Biochemist: This site poses a mixed problem. A binder has to deal with many lysines, a greasy patch that includes a tryptophan, and acidic side chains scattered among them. The target is a 4'-phosphopantetheinyl transferase family protein from Candidatus Bandiella; such enzymes move the phosphopantetheine arm of coenzyme A onto carrier proteins. The binder is a miniprotein of 84 residues.

Target sequence: MLSDNTINIWEVDINTQNFDIAKQYIEILSDLELEKMYKFKFIEDYSLYLVSHVAMRLLISKYSNVKAKEIIYQYGENGKPWVSEDLQFNLSHAHKKALIGFYRKDIGVDIEYKKEIEGYCGIGDLVFTEKEKEYMNAGNKKDRFYELWTRKEAIIKVIGVGLTDEVKDLSVGTKEQFYKGNQIWQIKKIKSDFDYIAHVAYKNDNVINNIKLYNFSFRWVRKLNS

Starting binder sequence: EDFDDLDFDDIDIFFRIIMREFRRYFGGNHDIYRSFREEAEELVEKIFGAKDRDEYYEYVIRFRVFLRFVGRIIRRYKRRRRRR

Modelled complex:
């Protein structure tokens, strides 16, 4: 299962096959999750929510030995769901993929589809430091925007609401460590398909960390839970 | 805060919460509050009026950025008050 020094990252594809299977598991979602799911305007977002949240409950069930339907989320100041202090997890999704990270300490993940959008450079003016804007402008602006964004979002998820001053000046191209108070945090790029970019941020405990990457399959989960 | 699962109700709620917190900390300057409110209202109207998912997500991304920007301003204001 999950050892103290291991991070497990699950990549979930949102496709027709997984959507059809996830519908068979819809009853494991809470009433609040169902209400949320039915509020999405577009079927693609409905599918993204359904597959990713079913997958998350099945995986939490695997690591916690709690039935997926019986998992009760609690929410912290930043809106990040949690179940117990011994199993930390975080979900992020974009386009047709989700990432679900598991660790025994604080973890945050962020994945984005590198969609060309109007004004992402102007977005950078609002949320990036001068050094980060220089980095973005010195290369492929789209790629570097999403690199900086996913790093910052992953960091925000693991350290709480908003960015601290220490994080604002983080060199995203070269630094894999950052500090908040006397605590040390790590950030790593997660390999994914070319059009996606993803990062994980987690609390550094000075133990050798193994980051294991998995492709989620409902077939694999059925064998384990049967 | 995790902004991956924003729906219309969430967008409206976050808009109201953030603008309430913004007014709370900067309420003596209604022109600044009104400027940010008008910009946020325009984004929300564009999100509600989006014709397809690509347009929807462009405006949702901008709204997520706006939430981070306002939050950063509020945190900067809180730090200044603590130092006094």
């Amino acid at each position: 299962m999950l050892s103290d020094n291991t991070i497990n990252i699950w990549e979930v594809d949102i496709n027709t096959q997984n959507f059809d299977i996830a519908k068979q598991y819809i009853e494991i979602l809470s009433d609040l999750e169902l209400e949320k799911m039915y509020k999405f305007k577009f079927i693609e977002d409905y599918s993204l929510y359904l597959v990713s949240h079913v997958a998350m409950r099945l995986l939490i069930s695997k690591y916690s030995n709690v039935k997926a339907k019986e998992i009760i989320y609690q929410y912290g100041e930043n809106g990040k769901p949690w179940v117990s202090e011994d199993l930390q997890f975080n979900l992020s999704h974009a386009h047709k993929k989700a990432l679900i990270g598991f660790y025994r300490k604080d973890i945050g993940v962020d994945i984005e589809y590198k969609k060309e959008i109007e004004g992402y450079c102007g977005i950078g003016d609002l949320v990036f430091t001068e050094k980060e804007k220089e980095y973005m402008n010195a290369g492929n602006k789209k790629d570097r925007f999403y690199e900086l964004w996913t790093r910052k979002e992953a960091i925000i998820k693991v350290i709480g609401v908003g960015l601290t001053d220490e994080v604002k000046d983080l060199s995203v191209g070269t630094k894999e460590q950052f500090y908040k108070g006397n605590q040390i945090w790590q950030i790593k790029k997660i390999k994914s398909d070319f059009d996606y970019i993803a990062h994980v941020a987690y609390k550094n405990d000075n133990v050798i960390n193994n980051i294991k990457l998995y492709n989620f399959s409902f077939r694999w989960v059925r064998k384990l839970n049967s | 805060e995790d902004f991956d699962d924003l729906d219309f109700d969430d967008i409206d709620i976050f808009f109201r919460i953030i603008m309430r917190e913004f007014r709370r900390y900067f309420g003596g300057n209604h022109d600044i509050y009104r400027s940010f409110r008008e910009e946020a209202e325009e984004l929300v109207e564009k999100i509600f009026g989006a014709k397809d998912r690509d347009e929807y997500y462009e405006y949702v991304i901008r709204f997520r950025v706006f939430l981070r920007f306002v939050g950063r301003i509020i945190r900067r204001y809180k730090r200044r008050r603590r130092r006094r």

How does the starting design meet that surface?

Structural biologist: Structures and outcomes here are computed, not measured; every statement about binding is a prediction drawn from a modelled interface. In the starting model, acids near the binder's N-terminus face the target's lysines: D7 and D10 form salt bridges with K36, and D9 with K39. Most other contacts come from the binder's helix 3. There, R53 pairs with the target's D45, R68 pairs with E153, and V65 sits in a greasy pocket of I123, L126, V127 and W149.

Biochemist: The first design makes four changes on the binder's helix 3: D54W, Y56K, Y57H and V65S. What happens?

Structural biologist: A predicted loss, so the parent stays as it is. The model settles on no reliable pose, which leaves only the old contacts to read. In the parent, D54 rests on the target's K115, Y56 on F42, and V65 in the greasy pocket, while Y57 touches nothing steadily. Serine is small and polar, so it may suit that pocket poorly, but with four changes together none can be blamed alone.

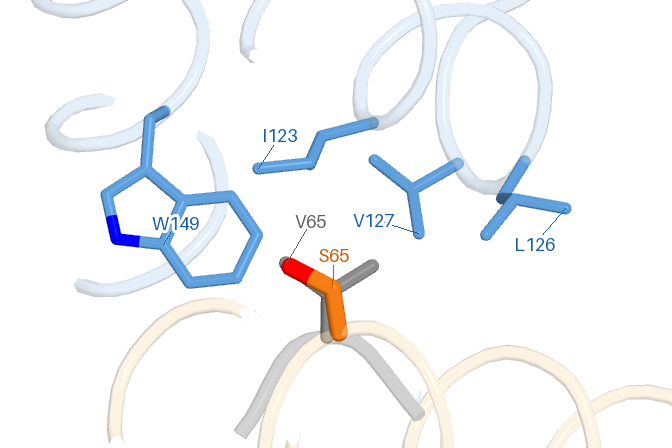
V65S laid onto the earlier design's pose, with the old side chain gray, the new one orange, and the target's I123, L126, V127 and W149 blue. Throughout, dashed lines are the polar contacts of just the one model drawn; the text counts only contacts that most of the models share.

Biochemist: Next is a single change, G71E, further along helix 3. G71 has no steady contact with the target. Does an acid there matter?

Structural biologist: Computed binding goes up by a large margin, and E71 joins the parent. Yet E71 has no steady target contact either. Nearby, the binder's R68 gains packing on the target's W149, while R72 loses an H-bond to the backbone of L126. These contacts don't account for so large a gain. Glycine is flexible, so glutamate may simply steady the helix.

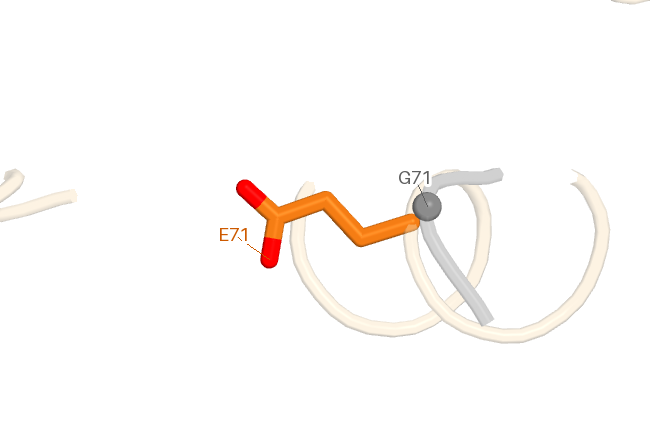
Close-up of G71E; no target residue is close enough to be drawn.

Biochemist: Now a design with D2M and L6Y in the binder's N-terminal loop, D52L in the loop before helix 3, and R72Y on helix 3.

Structural biologist: This one brings a large predicted loss, and the parent is kept. Again there is no pose to trust. In the parent, D2 forms a salt bridge with the target's K157, which methionine cannot do. L6 and D52 only graze the target, and R72 lies close to K168, positive beside positive. The contacts don't show which change does the damage.

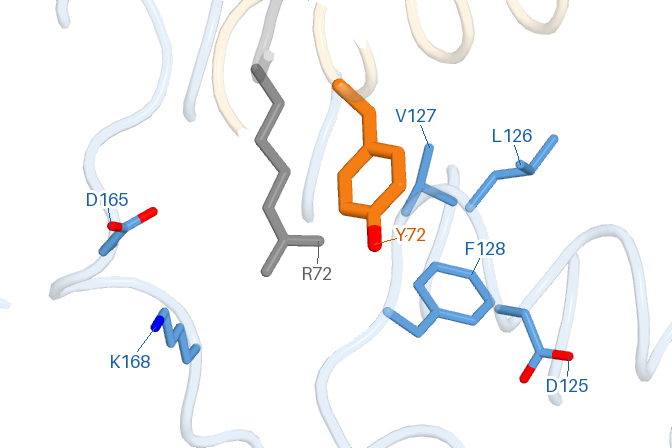
R72Y laid onto the earlier design's pose, with the target's D125, L126, V127, F128, D165 and K168.

Biochemist: D54W returns, this time alone. Can a tryptophan at the start of helix 3 find more to hold?

Structural biologist: Computed binding barely moves, so the parent keeps D54. The aspartate merely brushes the target's K115, whereas W54 spreads over H95, Y113 and K115. That wider contact earns no predicted gain, perhaps because an acid beside a lysine is given up for it.

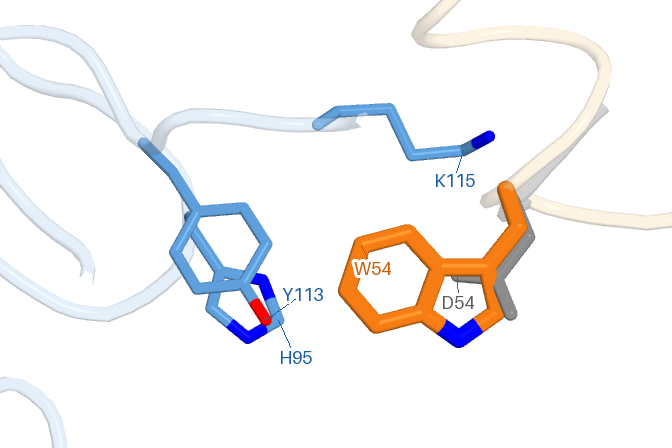
Close-up of D54W with the target's H95, Y113 and K115.

Biochemist: Three changes on helix 3 follow: I61L, R68Y and R76K. What does R68 do before the swap?

Structural biologist: The design shows a predicted loss and is not carried forward. In the parent, R68 lies against the target's W149 and I156 and forms a salt bridge with E153. Y68 keeps that packing and H-bonds to E153, but it has no positive charge to offer, which may be the cost. L61 shifts from K115 to Y146 and W149, and K76 loses a slight touch on D165. The three effects can't be separated.

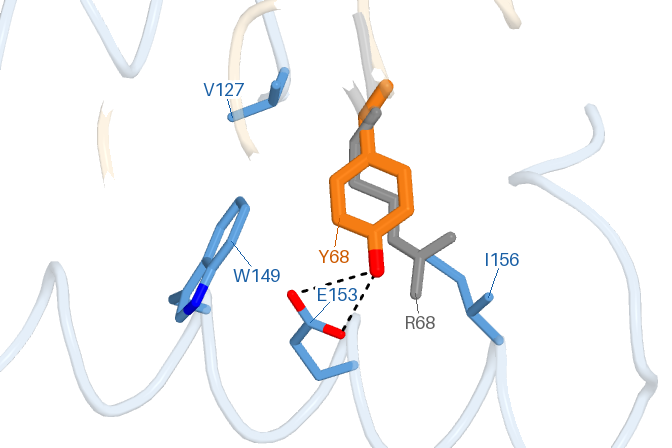
Close-up of R68Y with the target's V127, W149, E153 and I156.

Biochemist: R68Y also appears in the next design, with E1M and D7T in the N-terminal loop.

Structural biologist: Computed binding goes down, and the parent stands. Y68 now rests on the target's V127, I156 and L163, with no link to E153. T7 still packs on K36, K39 and F40 but loses the salt bridge D7 makes with K36. M1 only skims N78, where E1 packs. Losing two salt bridges is a likely reason, though the changes aren't tested apart here.

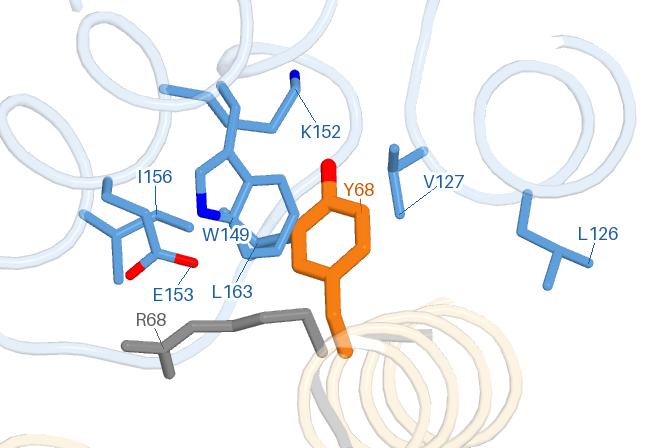
Close-up of R68Y with the target's L126, V127, W149, K152, E153, I156 and L163.

Biochemist: Back to position 72 on helix 3, where the binder's arginine sits near the target's K168. The single change is R72W.

Structural biologist: There is a predicted gain, and W72 enters the parent. The tryptophan packs on the target's L163, T164, D165 and K168 and H-bonds to D165. A broad, neutral side chain probably suits this spot better than a second positive charge beside K168. E71 also picks up an H-bond to the backbone of L163.

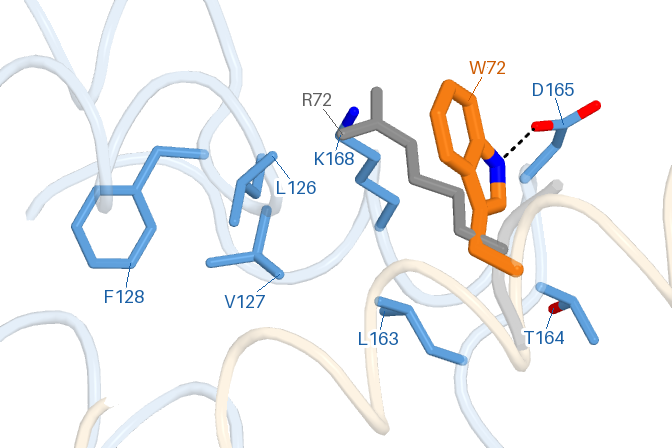
Close-up of R72W with the target's L126, V127, F128, L163, T164, D165 and K168.

Biochemist: The next design combines D5E in the N-terminal loop with I61L, R64K and R75S on helix 3.

Structural biologist: Computed binding goes up again, and all four changes are carried forward. E5 keeps its backbone H-bond to the target's K36 and its side-chain H-bonds to H53 and H93, and now packs on both histidines as well as Y49. L61 leaves K115 and reaches W149 while staying on Y146. K64 gives up a salt bridge with E112, and S75 swaps an H-bond to the backbone of V161 for packing on T164. The longer acid at position 5 may help, but the gain belongs to the set.

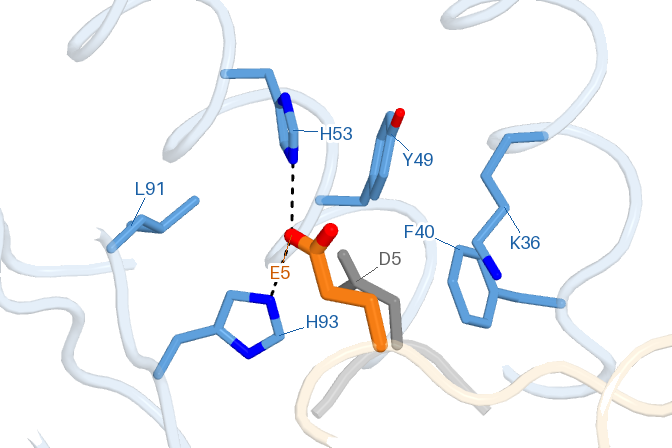
Close-up of D5E with the target's K36, F40, Y49, H53, L91 and H93.

Biochemist: I11V is a small trim on helix 1. Does the target notice?

Structural biologist: Hardly: the prediction is about level, and the parent keeps I11. Neither side chain has a steady target contact. Both are greasy and close in size, which fits so small an effect.

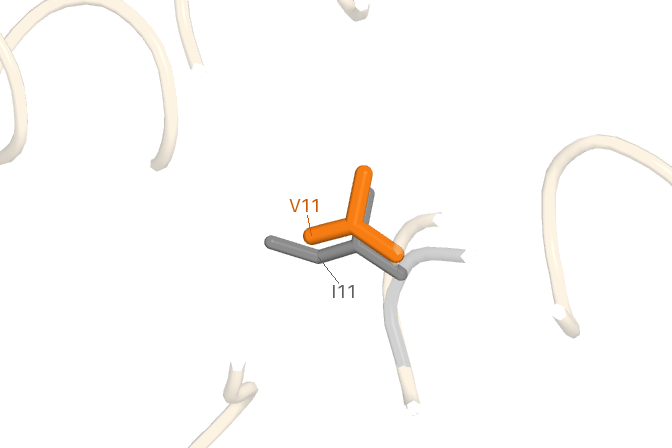
Close-up of I11V; no target residue is close enough to be drawn.

Biochemist: Now three changes that each land on a charged residue: D9E on helix 1, E39K on helix 2 and R53K on helix 3.

Structural biologist: No clear shift in computed binding, so none is kept. E9 holds the same packing and salt bridge with the target's K39. The binder's own position 39 has little contact before or after. K53 pairs with the target's E44 instead of D45 and loses R53's H-bonds to H95. Positions 9 and 53 both keep their charge, which may be why little is lost.

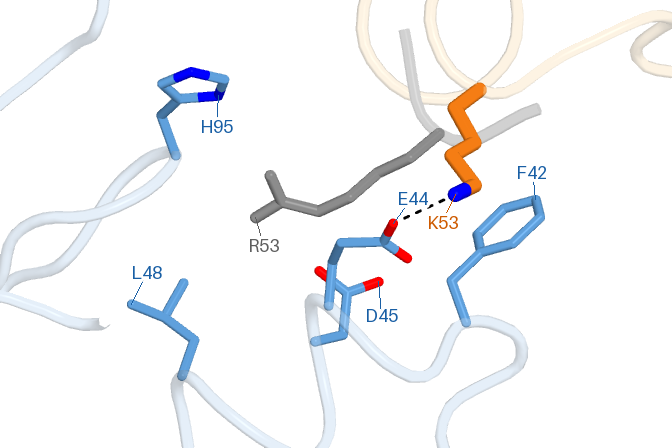
Close-up of R53K with the target's F42, E44, D45, L48 and H95.

Biochemist: Next come D2Y in the N-terminal loop, A50P in the loop before helix 3, and F69E on helix 3.

Structural biologist: A large predicted loss; the parent is unchanged. Y2 packs on the target's N78 and G79 but loses the backbone pairing D2 has with N78. P50 loses A50's backbone H-bond to K41. E69 still lies on L126, where F69 packs in the parent. A charged side chain against a greasy leucine is a plausible cost, but nothing here isolates it.

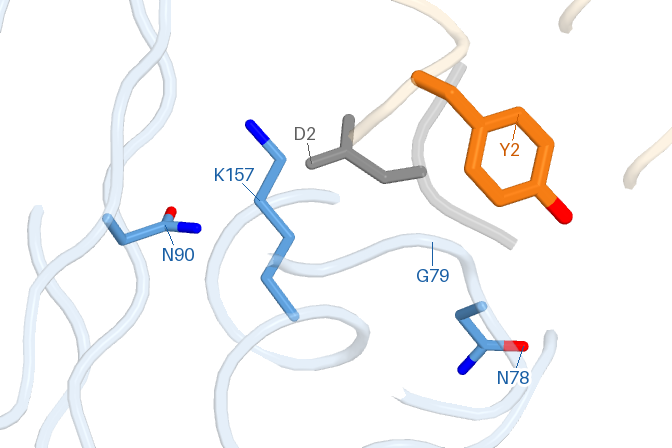
Close-up of D2Y with the target's N78, G79, N90 and K157.

Biochemist: Then E39S on helix 2, with E58R and R68Y on helix 3.

Structural biologist: Computed binding drops sharply, and the parent holds. S39 loses only a faint touch on the target's L126, and R58 packs on I117 just as E58 does. Y68 packs on W149, E153, I156 and L163 and H-bonds to E153, but the salt bridge is gone. That missing charge is again a reasonable suspect, though R68Y has yet to be tried alone.

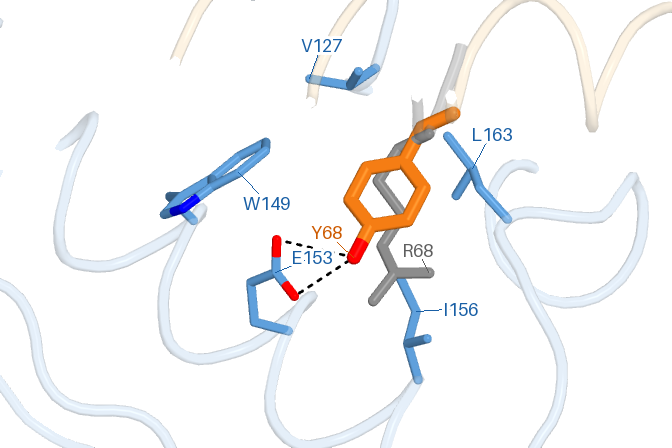
Close-up of R68Y with the target's V127, W149, E153, I156 and L163.

Biochemist: R68A puts the question to position 68 by itself. What is left when the side chain is cut back?

Structural biologist: Very little, and the predicted loss is large. R68 stays. A68 just skims the target's V127 and L163. Gone are the packing on W149 and I156 and the salt bridge with E153. With one change only, the loss traces to this position, most likely because alanine offers neither reach nor charge.

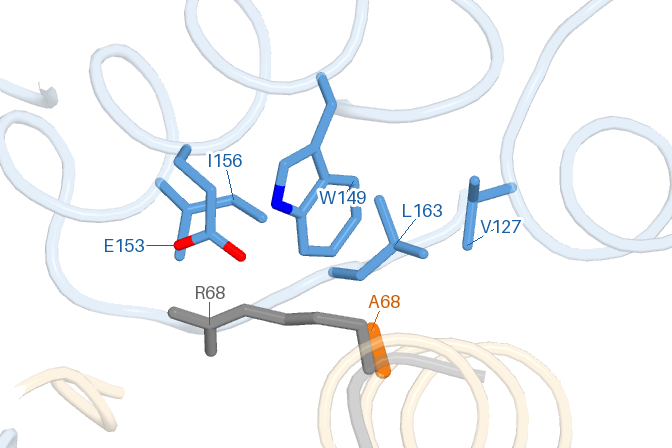
Close-up of R68A with the target's V127, W149, E153, I156 and L163.

Biochemist: Another set of four: E1M and D2Y in the N-terminal loop, F48R on helix 2, and D52S in the loop after it.

Structural biologist: This set yields a predicted gain, and all four changes join the parent. Y2 keeps the backbone pairing with the target's N78, packs on G79, K80, P81 and K157, and H-bonds to N90. The others change little: M1 skims N78 as E1 does, R48 keeps the backbone H-bond to K41, and S52 grazes F42 like D52. The large, aromatic Y2 is therefore the likeliest contributor, though it isn't isolated.

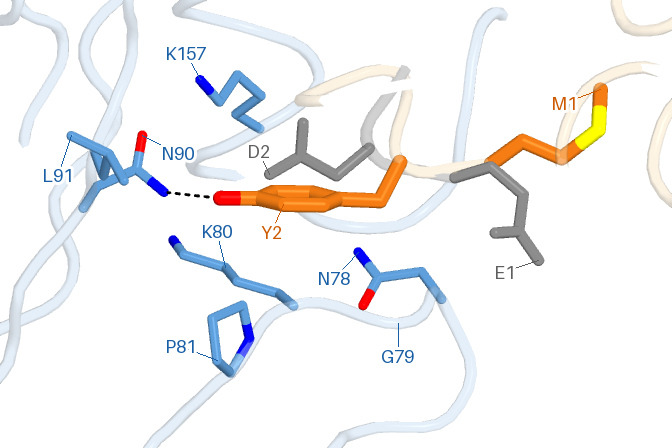
Close-up of D2Y and E1M with the target's N78, G79, K80, P81, N90, L91 and K157.

Biochemist: F69Y is next, alone, on helix 3. It adds a hydroxyl to a ring that faces the target's L126.

Structural biologist: Computed binding is essentially flat, and F69 stays in the parent. Y69 packs on L126 just as phenylalanine does. Keeping the aromatic ring probably keeps what matters there.

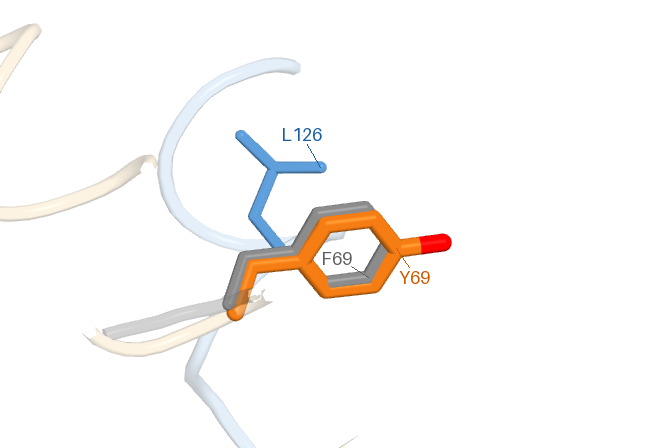
Close-up of F69Y with the target's L126.

Biochemist: The same F69Y now comes with E5Q in the N-terminal loop and E39K on helix 2.

Structural biologist: A predicted gain, and all three are carried forward. Q5 keeps the backbone H-bond to the target's K36 and packs on F40, L48, Y49 and H93. Its side chain H-bonds to the backbones of D45 and Y49 instead of to H53 and H93. The binder's K39 has no steady contact, and Y69 rests on L126 as before. A neutral side chain may sit more easily near D45, but the set doesn't prove it.

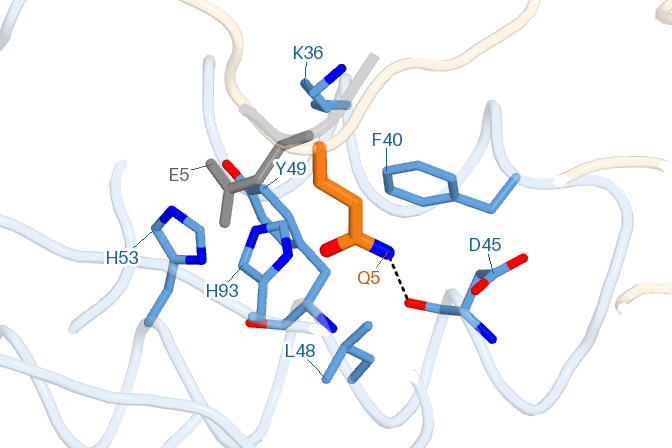
Close-up of E5Q with the target's K36, F40, D45, L48, Y49, H53 and H93.

Biochemist: K64P places a proline within helix 3, where K64 packs on the target's W149.

Structural biologist: Computed binding falls steeply, and K64 remains. P64 only grazes W149. Further up the helix, R53 loses its contacts with H95, and D54 loses K115. Proline tends to disrupt helices, which would explain why the harm spreads beyond one residue.

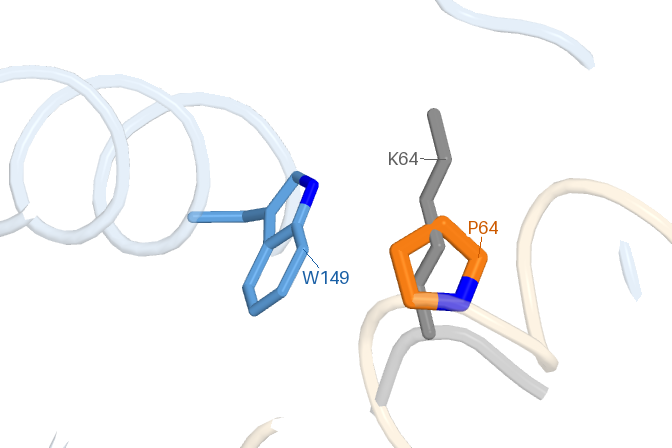
Close-up of K64P with the target's W149.

Biochemist: And R68T, alone: shorter than arginine, still polar, but uncharged.

Structural biologist: A predicted loss, so R68 stays. T68 packs on the target's V127 and L163 but gives up W149, I156 and the salt bridge with E153. E71 and W72 lose H-bonds to L163 too. Threonine is probably too short, and it has no charge to offer E153.

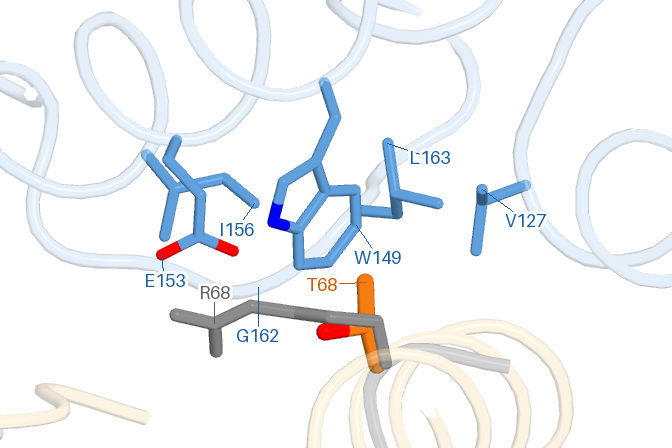
Close-up of R68T with the target's V127, W149, E153, I156, G162 and L163.

Biochemist: So which design ends up in front?

Structural biologist: The one that adds E5Q, E39K and F69Y to the earlier gains. Its computed binding is far better than the start's, though whether it binds in reality is unknown.

Final binder sequence: MYFDQLDFDDIDIFFRIIMREFRRYFGGNHDIYRSFREKAEELVEKIRGAKSRDEYYEYVLRFKVFLRYVEWIISRYKRRRRRR

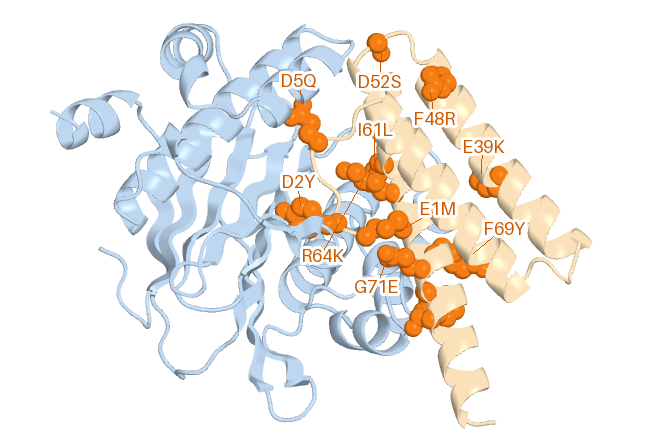
The whole final complex, target pale blue and binder pale orange, with the side chains that differ from the start as orange spheres.

Biochemist: What does this target want from a binder?

Structural biologist: The predictions favor a helix 3 that carries most of the interface. The firmest lesson is arginine at 68, long and positive, packing on the target's W149 and I156 and pairing with E153. Alanine and threonine each lose there alone, and tyrosine appears only in losing sets. At 72 they favor tryptophan beside L163, D165 and K168 over another positive charge; tyrosine there is unresolved. Glutamate beats glycine at 71, for reasons the contacts leave open.

Position 64 should stay free of proline. Position 69 accepts either phenylalanine or tyrosine against L126, while glutamate is doubtful. A greasy V65 fits its pocket, and serine is suspect, though it was never tested alone. At 53, a positive side chain suits the target's E44 and D45.

Near the N-terminus, acids at 7, 9 and 10 match the target's K36 and K39. Y2 and Q5 look favorable, but both arrive in sets, so their own shares remain uncertain. Above all, avoid trading R68's charge for extra packing: on these predictions, packing alone doesn't make up for it.